The target is UPF0235 protein I1E95_04230 from Synechococcales, possibly just one domain of it.

Target sequence: MTASESIALWIQPRSRRNEVVGLRDDAVVIRLTAQPVEGAANEALQRFIAERLGVAASRVALVRGQSSRRKWIAVEGFSVDEVRCALLGLRGRQK

Starting antibody Fv, numbered sequentially along each chain: VH: QITLKESGPTLVKPTQTLTLTCTFSGFDDDDFLVRISWIRQPPGKALEWLASISAFGSKYNNPSLKSRLTVTKDTSKNQVVLTMTNMDPVDTATYYCARWDPLMGRGWRFDIWGQGTLVTVSS VL: DIQMTQSPSSLSTSVGDRVTITCRASQDIDNYLAWYQQKPGKAPKLLIYAADRLQSGVASRFSGSGSGTDFTFTISSLQPEDVATYFCQQNYGLVLTFGQGTKLEIK

Predicted starting complex, target first:
């Protein structure tokens, strides 16, 4: 769908572990252990997002950026705001 | 702690619109990941999930009932409202509101339930 | 939708007995399954989540196991206060669905 229905990510491949690092230019920064081979990194990303949200991997769609470290994803049954909060570990307003 | 209580009419006539209110309270009422959900149980039958609404106002409806359901949230009153149109005797059930809460990496579950309210649909 | 089928539909047994209830999903749902207890006229109470994790404040005689399509709920030693209907609920799919329930009674 449109970019407004997806969340922007910045991918750091070949890392020691899969983890959410934080934000960079309003994109969520994610480290992946997968090599930067197009299919492998994308599959690793989808599994990581799905596991973090507690949903089936098939509900995570890579909307844009299949060949790029800058990627956009959508999660079926979740809003962009919900996905962002879940990835960043945010449960309430920061004060 | 979050507590939930359903309120609304206990008797409606066929074709009427049902409006139910879930009033919630608790220390952590701005949790962005929880959803307040409506679930019903016809007498002697299985529970059926109806709808959920997130802290951000995102709405999730059971597709089998989508055209009949509206869920809205009034954060100033800590209330979630379910509206269900064109009621029929088969919609007679106990209606619950419940908290759909995430477990990171383990999925989601209904951890807190209201007491429920029986709604009877008859002439 | 993912269908959840429980067995048995009812069960009558004695205080102190081990109780086993099963739930089968119409497709692989990994461990995205919860078990609830519901007493007559009361709201459901969450007992088990993620197939085998005990909810806080729930007695240790309750347990769950399984993954994929076949799940088991166990009461290790039945107590009088455990008379209730028990049901499973999957949270794998977009439409949340519940088992039809197992009514547990004491002889």

Every structure and binding outcome here is a computed prediction, and nothing has been measured.

After heavy-chain W108M, does the binder bind the target more or less avidly? Less avidly, the prediction suggests. In the starting design, this CDR-H3 tryptophan hydrogen-bonds to the backbone of target L53 and rests against target F78. Methionine has neither the ring nor its hydrogen-bond donor, but the variant cannot be placed reliably on the target, so the cause is uncertain. The starting sequence remains the working design.

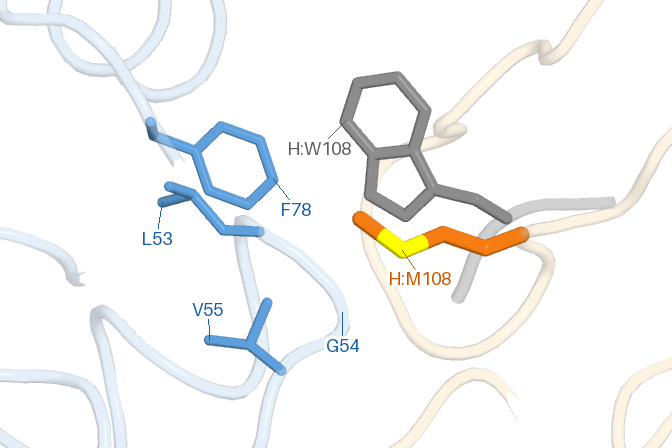
Heavy-chain W108M is shown by target L53, G54 and F78, with the old side chain gray, the new one orange and target residues blue. These views use one predicted model apiece and draw its polar contacts as dashes; the text goes by what most predictions agree on, which may be fewer bonds.

What's the likely effect of heavy-chain F56W + W108M? A large predicted loss in binding, and the pair is dropped. F56, in CDR-H2, lies against a target helix at D81, E82 and C85. Again the variant has no trustworthy placement. Since it fares worse than W108M alone, the larger ring at position 56 may be hard to accommodate.

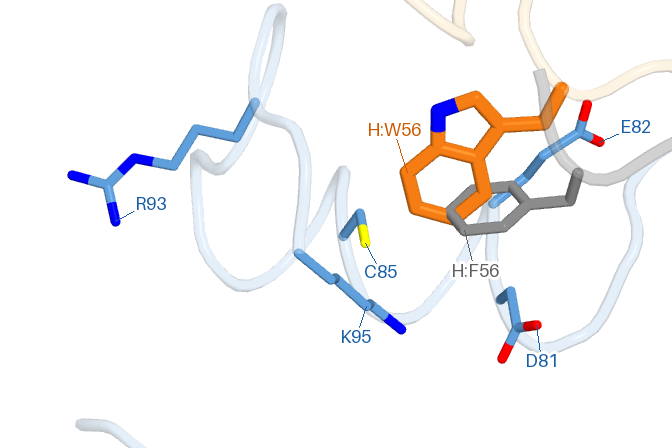
Heavy-chain F56W is shown by target D81, E82 and C85.

Does light-chain G93R make this a better binder? Yes, it is predicted to. The CDR-L3 glycine only grazes target R59, whereas arginine hydrogen-bonds to target S58 and forms a salt bridge with target E76. Contacts elsewhere come and go, but giving that glutamate a positive partner is a plausible source of the gain. G93R joins the working design.

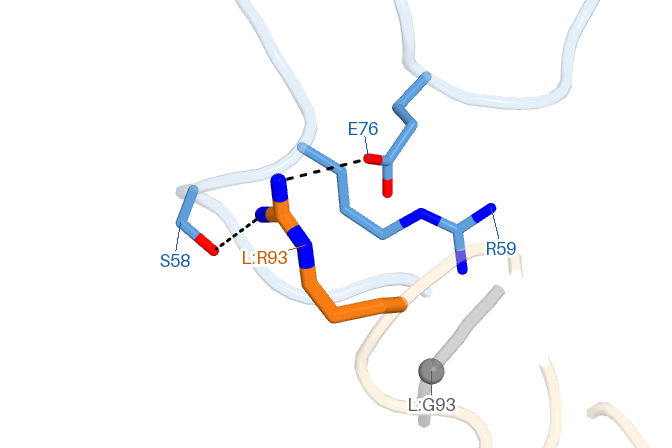
Light-chain G93R is shown by target S58, R59 and E76.

After heavy-chain D31E, is binding tighter or looser? Apparently neither; predicted binding looks unchanged. Either acid at this CDR-H1 position forms a salt bridge with target R91, so the extra length seems to add little. D31 stays.

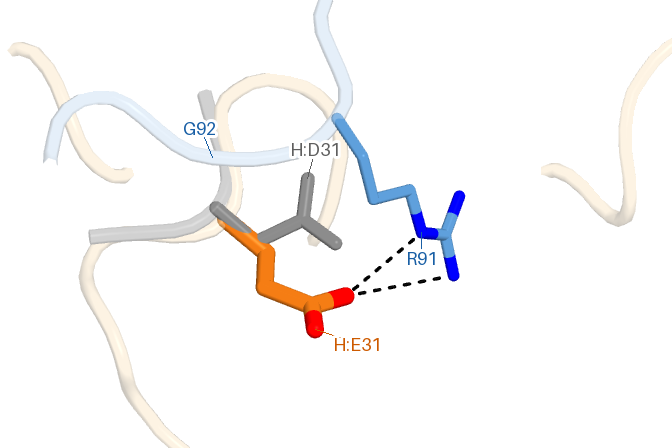
Heavy-chain D31E is shown by target R91 and G92.

What is light-chain Y32H likely to do? It is expected to weaken binding. The CDR-L1 tyrosine covers target loop residues V55 and A56 and hydrogen-bonds to their backbone. Histidine still touches both but loses the bond to V55, perhaps because it lacks the reach of the tyrosine hydroxyl. Heavy-chain Y60 also loses contact with target F78. The working design keeps its tyrosine.

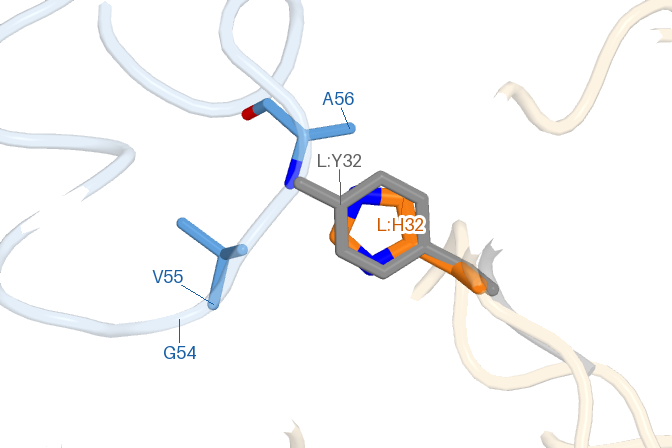
Light-chain Y32H is shown by target G54, V55 and A56.

Does heavy-chain F32V + K59Q improve the binder? Yes, by prediction it does. In CDR-H1, phenylalanine meets target C85 and G92, while the smaller valine settles along the target helix at E82, C85 and A86. A salt bridge to target R91 is gained by heavy-chain D30 and lost by heavy-chain D101. Position 59, in CDR-H2, has no lasting target contact before or after. The valine's fit is a tempting explanation, but neither substitution is tested alone, and both are carried forward.

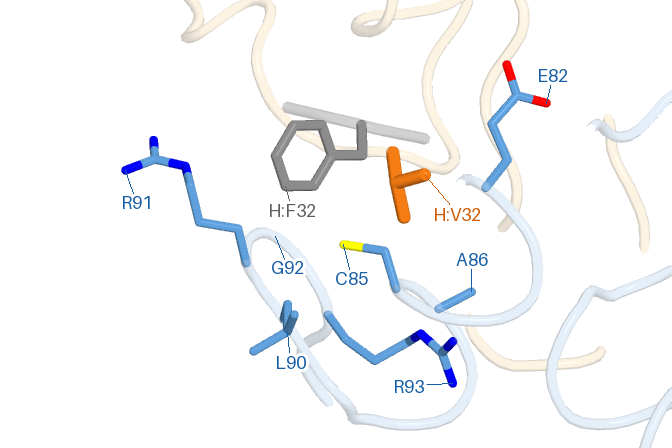
Heavy-chain F32V is shown by target E82, C85, A86 and G92.

With heavy-chain L33Y + S54D, does the binder hold the target more or less avidly? Far less avidly, as modelled. The CDR-H1 tyrosine keeps leucine's contact with target A86, adds a bond to its backbone and reaches target R91, but heavy-chain D30 loses its salt bridge and V32 loses part of its helix contact. In CDR-H2, a serine that hydrogen-bonds to target E82 becomes an aspartate that bonds to target S79 and puts negative charge beside E82. Repulsion is a likely contributor, though the tyrosine's bulk may matter too. Neither is kept.

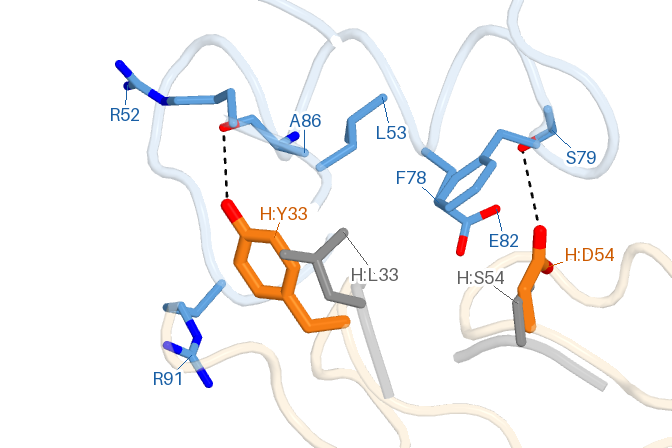
Heavy-chain L33Y + S54D is shown by target S79, E82, A86 and R91.

What should we expect from heavy-chain S58N + M104P? A computed gain in binding. In CDR-H2, serine hydrogen-bonds to target E82, and asparagine's longer amide engages both E82 and S79. In CDR-H3, methionine has no persistent target contact, while proline brushes target E51 and G54 and may stiffen its own loop. Either could account for the gain, and both enter the working design.

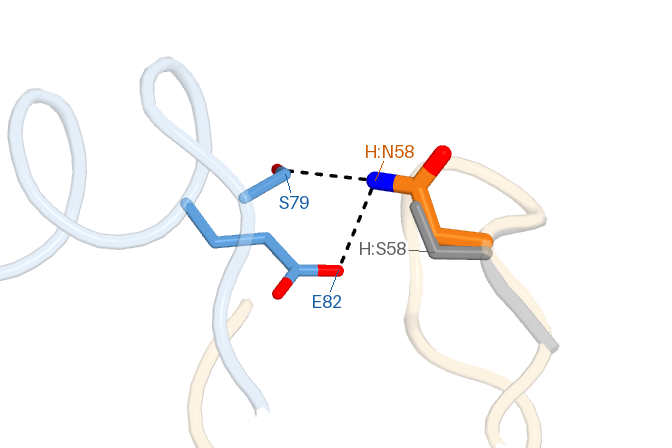
Heavy-chain S58N is shown by target S79 and E82.

Is the binder better with heavy-chain V32L + G57V? No, it is predicted to be worse. Leucine keeps target C85 but trades A86 for R91 and G92, much like the starting phenylalanine. In CDR-H2, valine gives up glycine's faint contact with target Q94. Heavy-chain D30 also loses its salt bridge to target R91, and heavy-chain S54 its hydrogen bond to target E82. Position 32 may prefer a compact side chain, although replacing a flexible glycine could also be costly. Both substitutions are set aside.

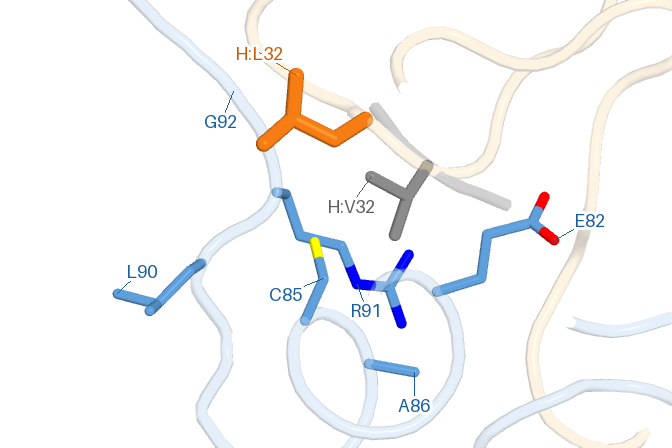
Heavy-chain V32L is shown by target C85, A86, R91 and G92.

After light-chain Y92W + R93W, does binding strengthen or weaken? It weakens greatly in the prediction. At position 92 of CDR-L3, tryptophan still leans on target A56 but lacks tyrosine's hydrogen bond to target S58. At 93, it lies against target R59 and E76 but cannot replace arginine's salt bridge. The backbone hydrogen bond between light-chain L94 and target E76 goes too. Added bulk seems a poor exchange for these polar links, and the working design is unchanged.

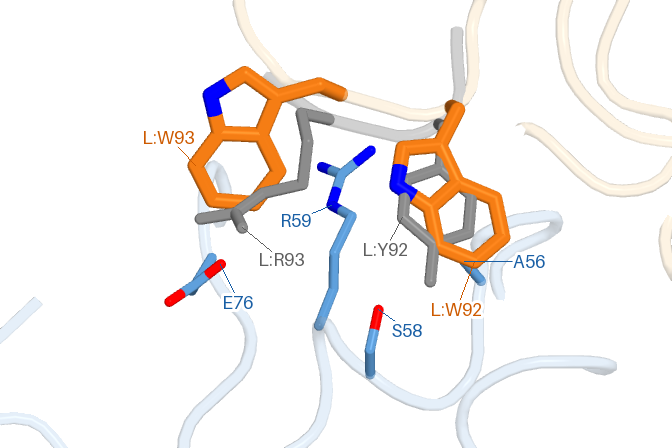
Light-chain Y92W + R93W is shown by target A56, S58, R59 and E76.

What's the likely effect of heavy-chain D29L + W108Q? Likely no real change in predicted binding, so neither is adopted. In CDR-H1, D29 only skims target G92 and R93, and leucine finds no regular partner. Q108 stays against target G54 but loses tryptophan's contact with F78 and its bonds to the target backbone. The contacts do not explain why this is tolerated when methionine is not, although the surrounding design differs between the two steps.

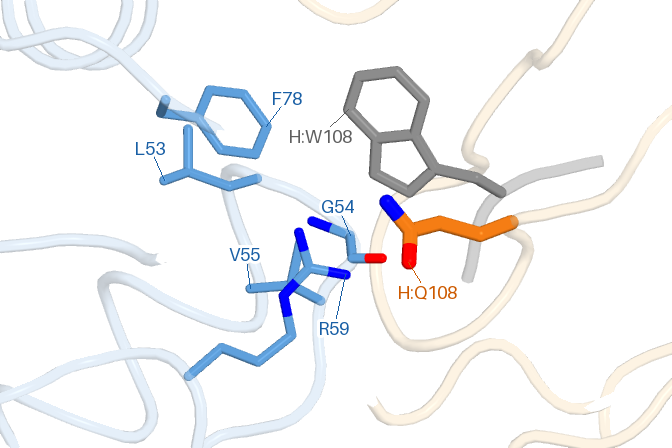
Heavy-chain W108Q is shown by target L53, G54 and F78.

Does heavy-chain D30T + P102G make for a better binder? Yes, the prediction says so. In CDR-H1, threonine keeps the backbone hydrogen bond to target G92 but gives up the salt bridge to R91. In CDR-H3, glycine loses proline's slight touch on target L53, while nearby heavy-chain P104 comes to rest on target R52. These mostly lost contacts do not explain the gain, though a freer loop might seat itself better. The working design takes both substitutions.

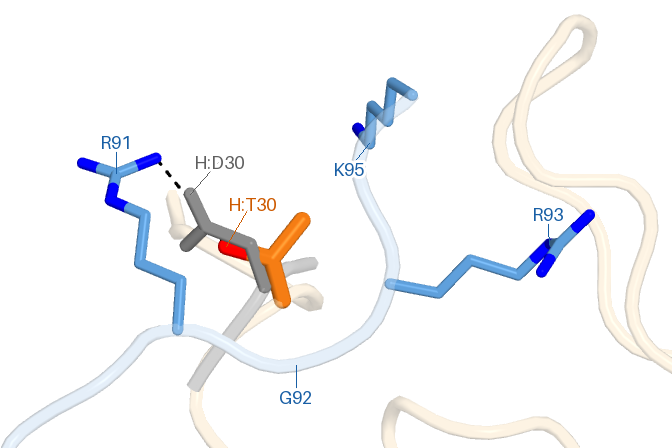
Heavy-chain D30T is shown by target R91, G92 and R93.

After heavy-chain N58L + light-chain L94K, is the target bound more or less avidly? Apparently neither; modelled binding is about the same. Heavy-chain L58 touches target E82 but cannot make asparagine's hydrogen bonds, which suggests they are not essential. In CDR-L3, lysine preserves leucine's backbone hydrogen bond with target E76 and its contact with E76 and G77, without adding a salt bridge. The pair is not carried forward.

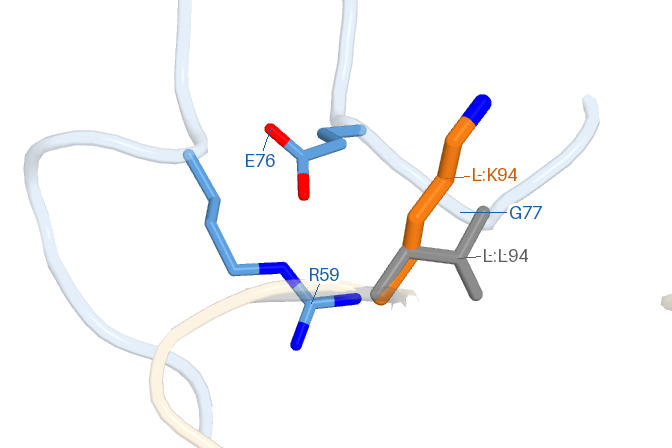
Light-chain L94K is shown by target R59, E76 and G77.

What is likely to come of heavy-chain D28L + G57D? No real change in computed binding. D28, in CDR-H1, makes only glancing contact with target R91, and leucine has no stable contact. In CDR-H2, aspartate gains a salt bridge to target R93 where glycine has no steady partner. That arginine sits in a loop near the end of the target sequence, where a charge pair may be worth little. The working design stays as it is.

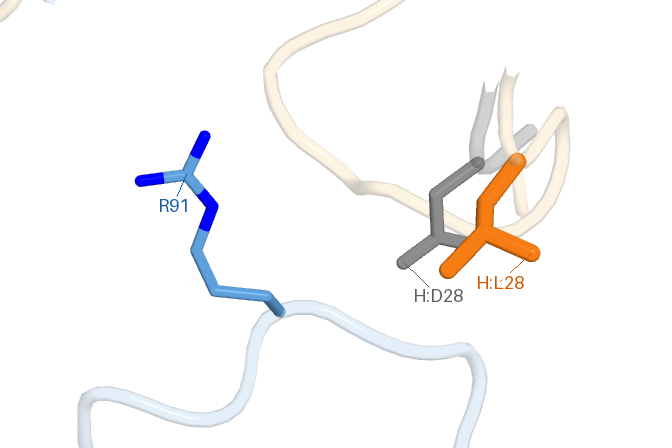
Heavy-chain D28L is shown by target R91.

Does heavy-chain D28Q + T30Y improve the binder? No, it is predicted to be no different. Glutamine loses the marginal contact with target R91. Tyrosine leans on target G92 and makes the same backbone hydrogen bond as threonine and aspartate, so that bond seems indifferent to the side chain. Neither substitution is retained.

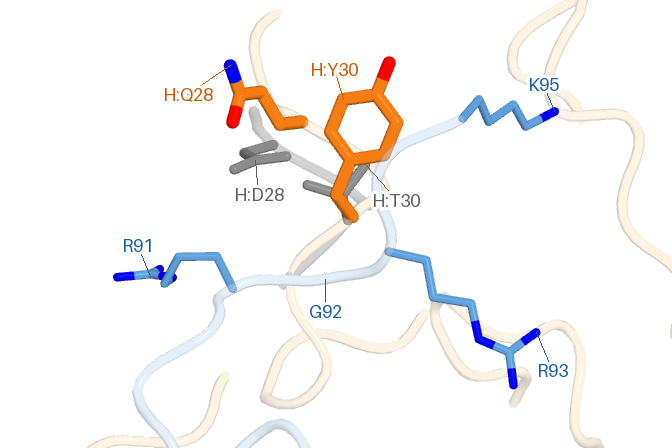
Heavy-chain D28Q + T30Y is shown by target R91, G92 and R93.

After heavy-chain D28E + F56G, does the binder bind more or less avidly? Neither, it seems; predicted binding holds about level. Glutamate finds no consistent target partner, and glycine removes the ring's contacts with target D81, E82, C85 and G92. The contacts do not explain why this costs so little, a reminder that a residue can touch a broad patch without being essential. This step is not adopted.

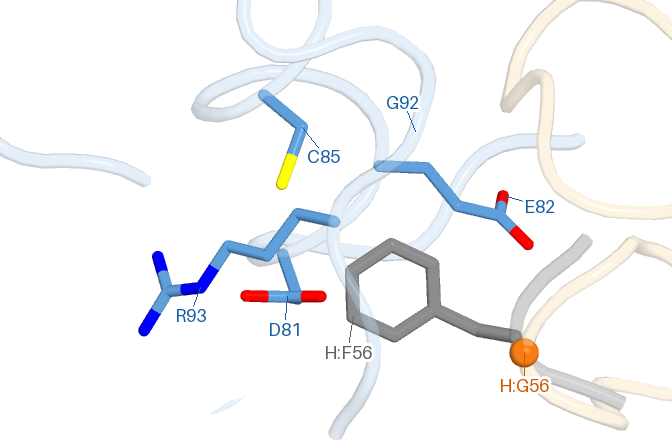
Heavy-chain F56G is shown by target D81, E82, C85 and G92.

The best design overall combines heavy-chain D30T + F32V + S58N + K59Q + P102G + M104P with light-chain G93R. It is predicted to bind far better than the start, and its interface is modelled with confidence.

Final sequence: VH: QITLKESGPTLVKPTQTLTLTCTFSGFDDTDVLVRISWIRQPPGKALEWLASISAFGNQYNNPSLKSRLTVTKDTSKNQVVLTMTNMDPVDTATYYCARWDGLPGRGWRFDIWGQGTLVTVSS VL: DIQMTQSPSSLSTSVGDRVTITCRASQDIDNYLAWYQQKPGKAPKLLIYAADRLQSGVASRFSGSGSGTDFTFTISSLQPEDVATYFCQQNYRLVLTFGQGTKLEIK

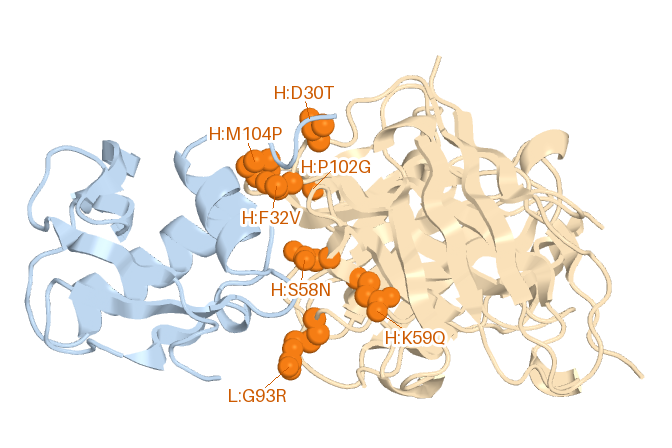
The whole final complex is shown with the target pale blue, the binder pale orange and the side chains that differ from the start as orange spheres.

On the light chain, the predictions favor side chains that reach polar partners: arginine at 93 for target E76, the only gain traced to a single substitution, and tyrosine at 32 for the backbone around target V55. Tyrosine at 92, bonding to target S58, fits the same pattern.

On the heavy chain, they favor hydrogen-bond donors around target S79 and E82. S54 and N58 serve here, though 58 appears to tolerate leucine, along with R35 and Y60, which are never varied. A compact valine at 32 against target C85 and A86, threonine at 30, and glycine at 102 with proline at 104 are also favored, all on evidence from paired substitutions. Tryptophan at 108 suits target L53, G54 and F78, although glutamine may serve.

The predictions argue against light-chain histidine at 32 or paired tryptophans at 92 and 93, and against heavy-chain methionine at 108. Less certainly, they discourage an acid at heavy-chain 54 beside target E82, and extra bulk at heavy-chain 32, 33 or 56. Added contacts with the target's R91 to R93 loop bring no clear predicted benefit.